Scientist: The target is a DUF7674 domain-containing protein from unclassified Elusimicrobiota, possibly just one domain: MTQKLLEALPELTSYHDRALAASENDGEWSGQHIAYEEVMSKAIKEMLRAEQPDERLLHKIFDFLEMLAKHPEEHVQEVAHNSVCEPICSDELTLQRARKYMGPTTKDFCKAIVTWEPPAGGR

The starting design is a 68-residue minibinder: LEAEKFEIWGRVREEYKAMAYREIREIVKAAGKPSREAIQEVDRVFYEARLRARAESYRRIAELVRRH

Predicted starting complex, target first:
Amino acid sequence: MTQKLLEALPELTSYHDRALAASENDGEWSGQHIAYEEVMSKAIKEMLRAEQPDERLLHKIFDFLEMLAKHPEEHVQEVAHNSVCEPICSDELTLQRARKYMGPTTKDFCKAIVTWEPPAGGR
Amino acid sequence: LEAEKFEIWGRVREEYKAMAYREIREIVKAAGKPSREAIQEVDRVFYEARLRARAESYRRIAELVRRH
């Protein structure tokens, strides 16, 4: 999955290199959750905070995120939900600015994160 | 009240992430070399710390709301 991130979004290579340089651990140890949070979610948040965000890149990134959110494998959906959506949605400014780029599944993930409700059977 | 909820959530997330990275450094030292299994263990520690951060955040937010 991590190689697929940079294959799909080569524009994130500089963020990946910065994460490696700042890492106390060799980048060889990064799994899916770490890579997506430290590369993808940080890149999204930096762009959303910028005065002139690269809207074309943001649309491309959020289209890729929507594909992950719709992925049939639960482990892929968990990365999209917990490692990318949660960091974005737990920050008021980035949540506010992200909504215009979100696809419908991504919006559903972030709505669930913000409202956090247990399943009805667990009440 | 909403701004306070996001503030708690962000702070708790960063605290638990820092704790996870400390544990991960110990796993890296013990394993010595990256293997698929060691990488998955590191990733699981990171992921589980965030689940704990979410639960703790909701607990603190619930206490905040109850006081109001």

What does the site look like?

Colleague: It is largely helical and rich in acidic residues, including Glu37, Glu38, Glu86 and Glu92, with Trp29 and Trp116 offering aromatic surfaces. The structures and binding effects are all model predictions, so experiments could show something different.

Scientist: If I introduce R54Q in the binder, does binding go down?

Colleague: No, it is predicted to hold steady. Neither arginine nor glutamine at this helix 2 position gives a reliable placement on the target, so there are no contacts to compare. The starting design stays.

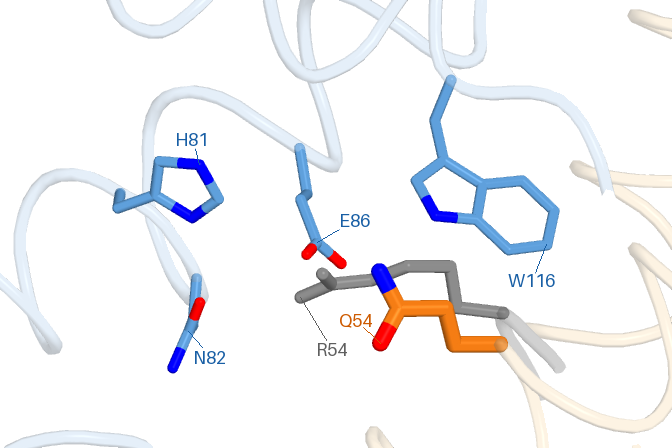
R54Q with target His81, Asn82, Glu86 and Trp116, showing the old side chain in gray, the new in orange and target residues in blue. These views use one predicted model apiece and draw its polar contacts as dashes; only those that persist from model to model count as bonds in the text.

Scientist: Is D43E/Y58R tolerated without loss of affinity?

Colleague: Yes, and predicted affinity even improves, so both are kept. The binder now has a defined placement. On helix 2, Glu43 hydrogen-bonds to the target backbone from Gly31 to Ile34, while Arg58 lies against target Trp116 and bonds to its backbone. They may anchor separate ends of the site, though neither can be credited alone.

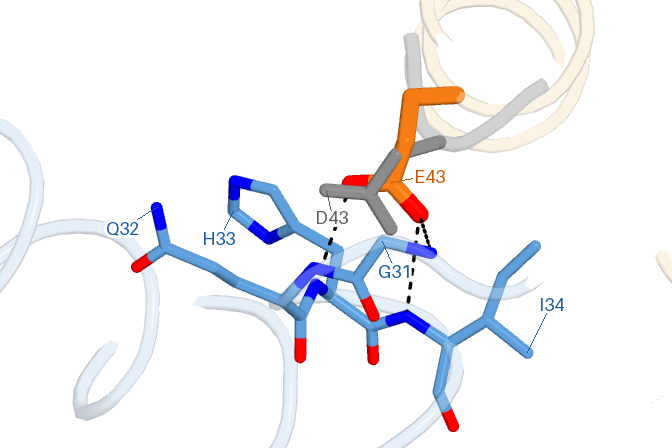
D43E with target Gly31, Gln32, His33 and Ile34.

Scientist: Does R13A/R58E bind more tightly or more loosely than the best design so far?

Colleague: More loosely, by prediction, and the placement becomes uncertain again. On helix 1, Arg13 gives up a salt bridge to target Glu37, and the arginine beside target Trp116 goes too. Losing positive charge plausibly suits this acidic site poorly. The candidate is dropped.

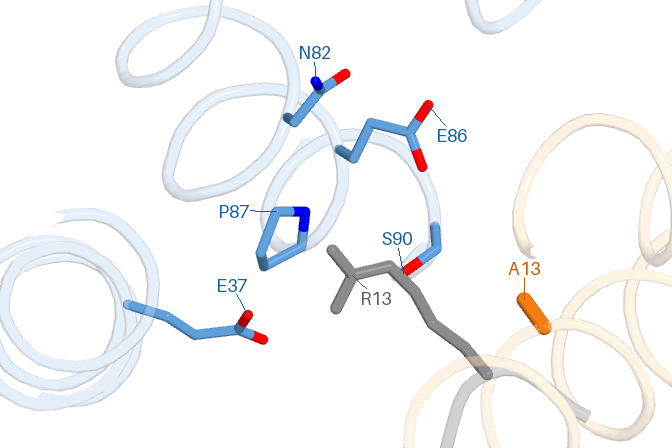
R13A with target Glu37, Glu86 and Pro87.

Scientist: Does binding go down with P34V/S57R?

Colleague: No, computed binding holds steady. In the binder's loop, valine touches target Glu28 and Trp29 as proline does. On helix 2, Arg57 meets target Trp116 as serine does, while binder Arg58 loses its packing there. Gains and losses elsewhere seem to balance, and neither substitution is kept.

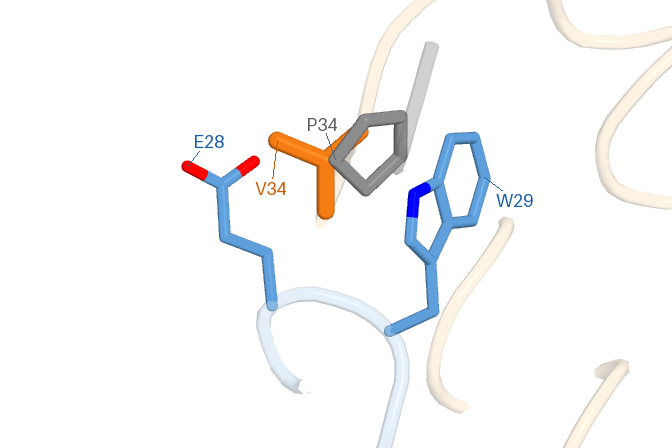
P34V with target Glu28 and Trp29.

Scientist: Can the binder take V28K without losing affinity?

Colleague: Yes, and affinity is expected to rise. On helix 1, Lys28 keeps valine's contact with target Trp29 and adds a salt bridge to target Asp26. Lysine offers both a hydrocarbon stem and a charged tip, which apparently outweighs binder Glu43 losing some backbone hydrogen bonds. It carries forward.

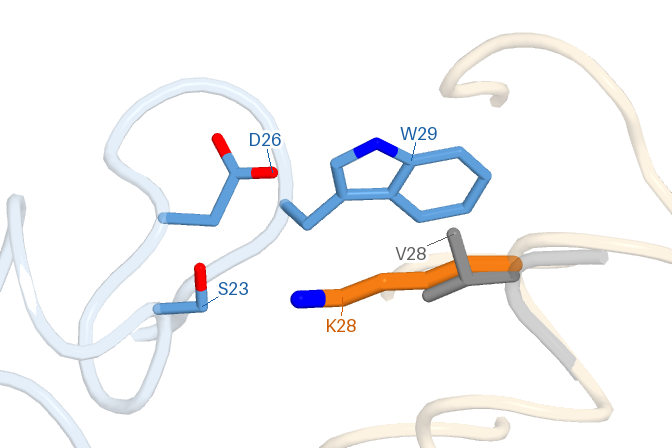
V28K with target Asp26 and Trp29.

Scientist: Is binding tighter or looser with R13Q/R58P?

Colleague: Looser in the model, so both are discarded. Arg13 bridges to target Glu37 and Glu86, whereas neutral Gln13 only hydrogen-bonds to target Ser90. Pro58 still touches target Trp116, but proline tends to disrupt a helix. Either the lost charge pairs or a strained helix 2 could be responsible.

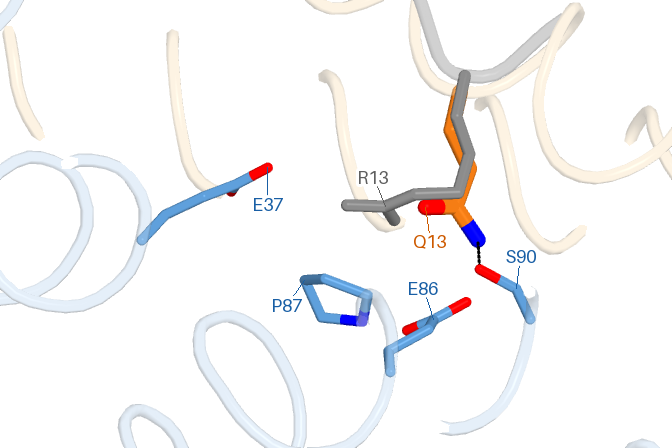
R13Q with target Glu37, Glu86 and Ser90.

Scientist: If I introduce E2R/W9R/E43D, does binding drop?

Colleague: No, predicted binding goes up, and all three stay. On helix 1, Glu2 has no lasting contact, but Arg2 forms a salt bridge with target Glu92, despite target Arg99 nearby. Arg9 keeps only target Val114 from tryptophan's broader footprint. The shorter Asp43 hydrogen-bonds to the target backbone at Gln32, His33 and Ile34, where Glu43 by now bonds only to Gly31. Binder Lys28 loses its salt bridge, so the gain looks like a net effect of several trades.

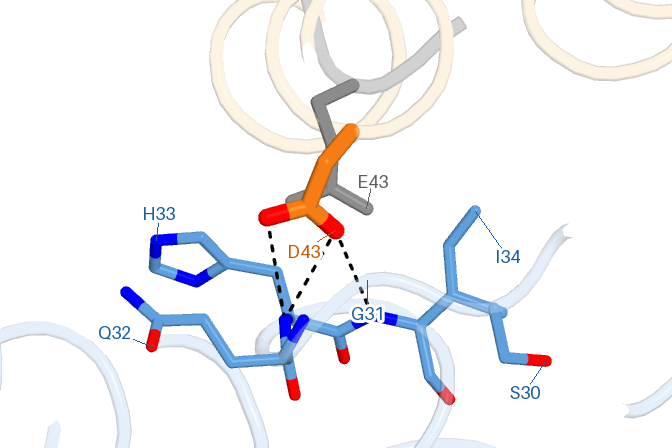
E43D with target Gly31, Gln32, His33 and Ile34.

Scientist: Is K28F tolerated?

Colleague: No, modelled affinity is lost. Lys28 here rests on target Trp29 and hydrogen-bonds to the backbone of target Glu24. Phenylalanine does neither and touches target Asn25 instead. Since lysine also beats valine, the position seems to favor a flexible chain with a charged end. Lysine stays.

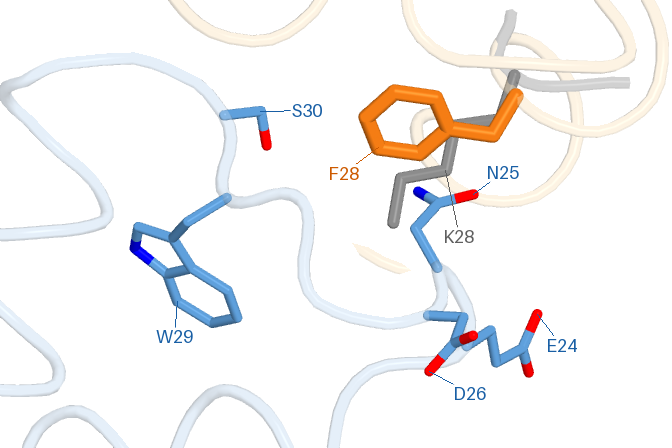
K28F with target Glu24, Asn25 and Trp29.

Scientist: Does G10A/S57I bind more tightly or more loosely?

Colleague: More tightly, the prediction says, and both are adopted. The contacts hardly explain it: Ala10, like glycine, only grazes target Ser90, and neither serine nor isoleucine at 57 holds a contact in this design. Alanine may stabilize helix 1, but that is an inference.

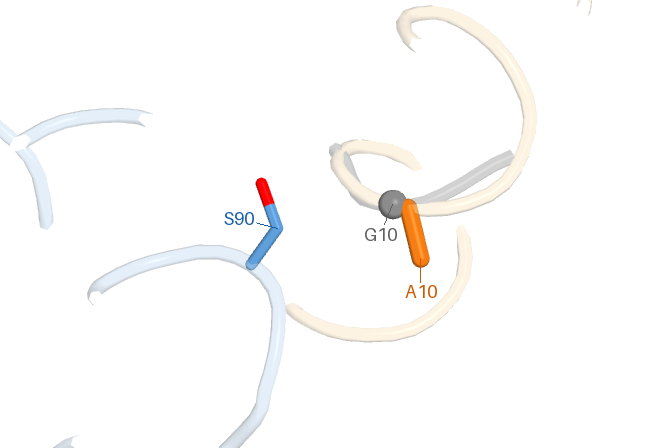
G10A with target Ser90.

Scientist: Does D43N/F46A weaken binding?

Colleague: No, it is computed to stay about level. Asn43 keeps the backbone bonds to target Gln32 and His33 but loses the one to Ile34. Nearby on helix 2, Phe46 covers target His33, Ile34 and Glu37, while alanine reaches only Ile34. A new salt bridge from binder Lys17 to target Glu37 may compensate. The best design so far is unchanged.

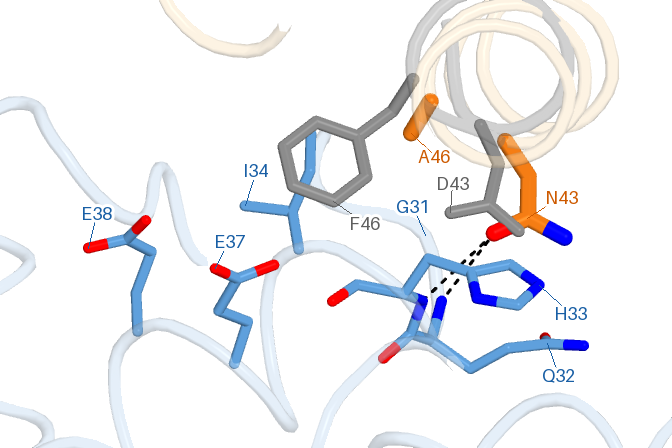
D43N/F46A with target Gln32, His33, Ile34 and Glu37.

Scientist: Is F6Y/F46M tolerated without loss of affinity?

Colleague: No, predicted affinity falls, and the pair is set aside. On helix 1, Tyr6 touches the same target patch as phenylalanine, Cys89 through Glu92 plus Leu95. Met46 loses target Glu37, and neighboring binder residues Val42 and Asp43 lose contacts too. The cost could lie in that loosening or in accommodating tyrosine's hydroxyl.

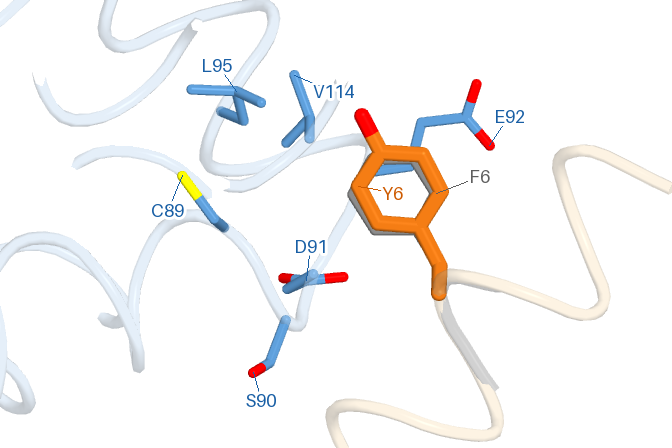
F6Y with target Cys89, Ser90, Asp91, Glu92 and Leu95.

Scientist: And K17R/F46V, tighter or looser?

Colleague: Looser, as modelled, so neither is kept. On helix 1, Arg17 preserves lysine's salt bridge to target Glu38. Val46 loses target Glu37, with the same losses at binder Val42 and Asp43 seen with methionine. That points toward position 46, although the level result with alanine suggests that losing the ring is not the whole explanation.

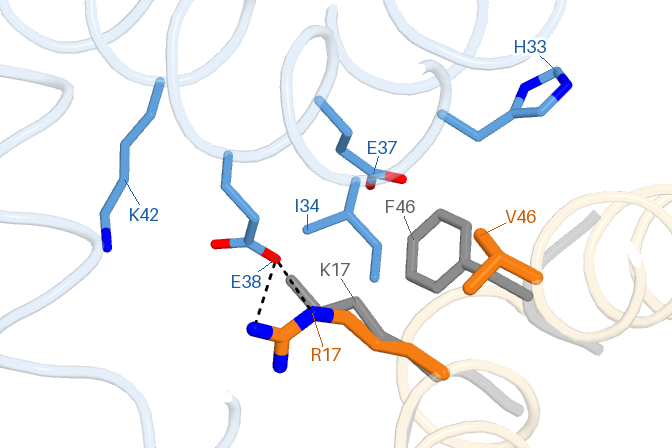
K17R/F46V with target His33, Ile34, Glu37, Glu38 and Lys42.

Scientist: If I introduce M19Q/R44Q/V65L, does binding go down?

Colleague: No, it is expected to go up, and all three carry forward. Near the end of helix 2, Val65 touches target Pro118, and the longer leucine reaches Glu117 as well. Binder positions 19 and 44 make no persistent contact before or after. Leucine offers the visible explanation, but the glutamines could contribute indirectly.

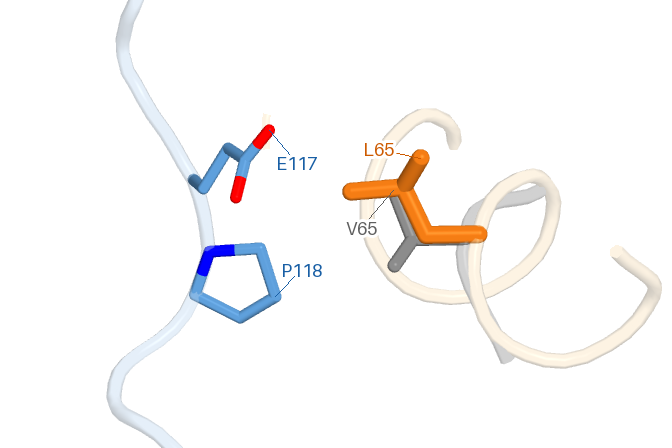
V65L with target Glu117 and Pro118.

Scientist: Does affinity survive R2E/R9F/L65V?

Colleague: No, the predicted loss is large. Glu2 forfeits the salt bridge to target Glu92, and Val65 lets go of target Glu117 and Pro118. Phe9 touches more of the target than arginine, including Ile113 and Trp116, but loses a hydrogen bond to the backbone of target Cys89. Broader packing apparently cannot cover these combined losses, and the candidate is rejected.

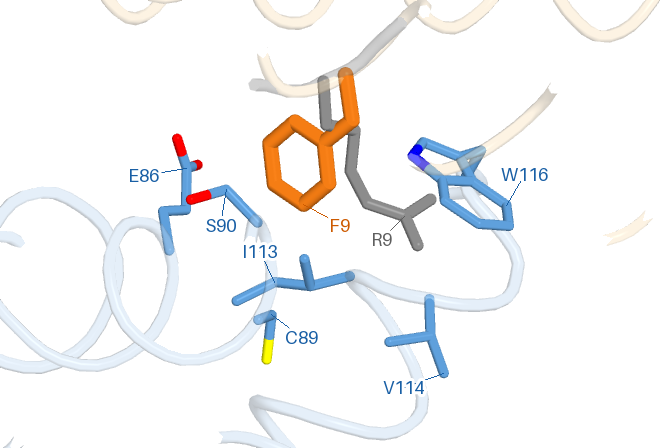
R9F with target Cys89, Ser90, Ile113 and Trp116.

Scientist: Does R9K/Y47V/R58K bind more tightly or more loosely than the best design so far?

Colleague: Far more loosely, by prediction, so none is retained. Lys9 still touches target Ser90 but loses Val114 and the Cys89 backbone bond. On helix 2, Val47 keeps target His33 but lacks tyrosine's hydrogen bond to target Glu78. Lys58 remains against target Trp116. Charge is conserved, so shape and hydrogen bonding probably matter here.

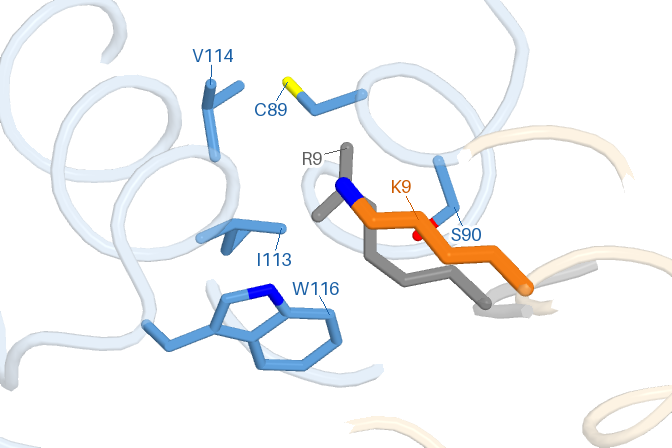
R9K with target Cys89, Ser90 and Val114.

Scientist: Does binding go down with Y21K/R58E?

Colleague: Yes, computed binding drops sharply, and both are left out. On helix 1, Tyr21 lies against target Glu24 and Asn25 and hydrogen-bonds to Glu38; lysine offers only a salt bridge to that last residue. Glu58 still touches target Trp116, but brings negative charge to an acidic target. Either the lost packing or the charge reversal could hurt.

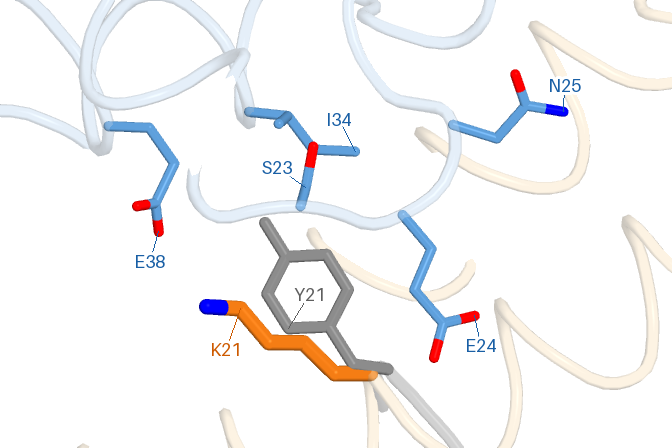
Y21K with target Glu24, Asn25 and Glu38.

Scientist: Is R50M/R60E tolerated without loss of affinity?

Colleague: Yes, and predicted affinity improves, so both helix 2 substitutions are kept. Met50 gives up arginine's salt bridge to target Glu37 and has no stable contact, but binder Lys17 takes over that pairing. Position 60 has no regular partner either way. Perhaps Arg50 is dispensable because lysine can serve the same acid, though the contacts leave the gain largely unexplained.

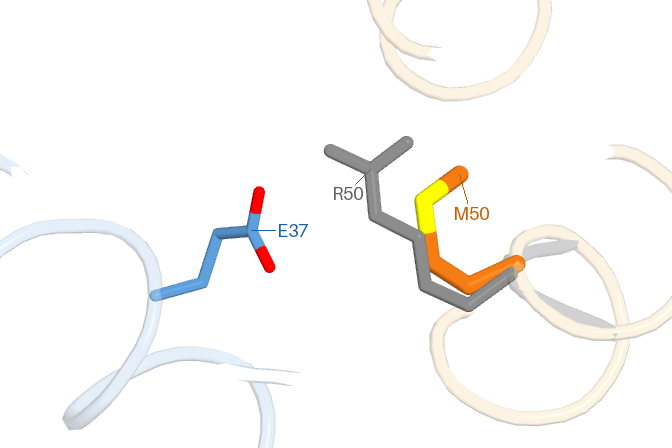
R50M with target Glu37.

Scientist: Which design is best overall?

Colleague: That last candidate: LRAEKFEIRARVREEYKAQAYREIREIKKAAGKPSREAIQEVDQVFYEAMLRARAEIRREIAELLRRH

It carries E2R/W9R/G10A/M19Q/V28K/R44Q/R50M/S57I/Y58R/R60E/V65L, with position 43 back at aspartate. It is predicted to bind far better than the start, with a confidently modelled interface.

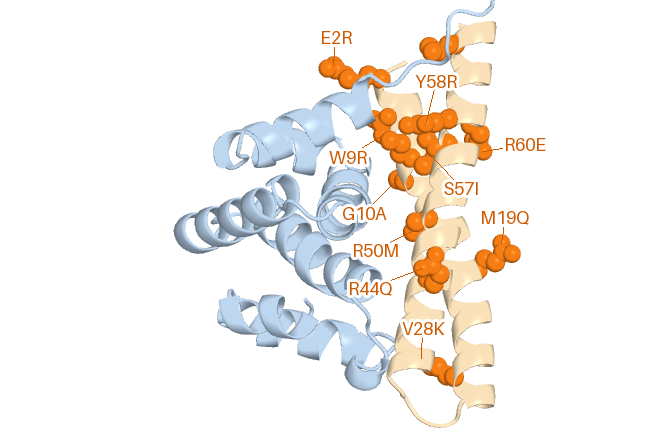
The final complex, with the target pale blue, the binder pale orange and side chains that differ from the start as orange spheres.

Scientist: So what does this target want from a binder?

Colleague: The predictions favor positive side chains along helix 1: Arg2 for target Glu92, Arg13 for target Glu37 and Glu86, and Lys17 for target Glu37 and Glu38. They also favor specific hydrogen bonds, from Arg9 and Asp43 to the target backbone and from Tyr21 and Tyr47 to target Glu38 and Glu78, respectively.

For packing, they favor Phe6 on the target patch around Cys89, Phe46 over target His33 and Ile34, Lys28 and Arg58 against target Trp29 and Trp116, and Leu65 beside target Pro118.

They disfavor phenylalanine or valine at binder position 28. Combinations that remove the charge at 13, replace Arg9 or Arg58, or put methionine or valine at 46 also fare worse, although those results cannot be assigned to any one substitution.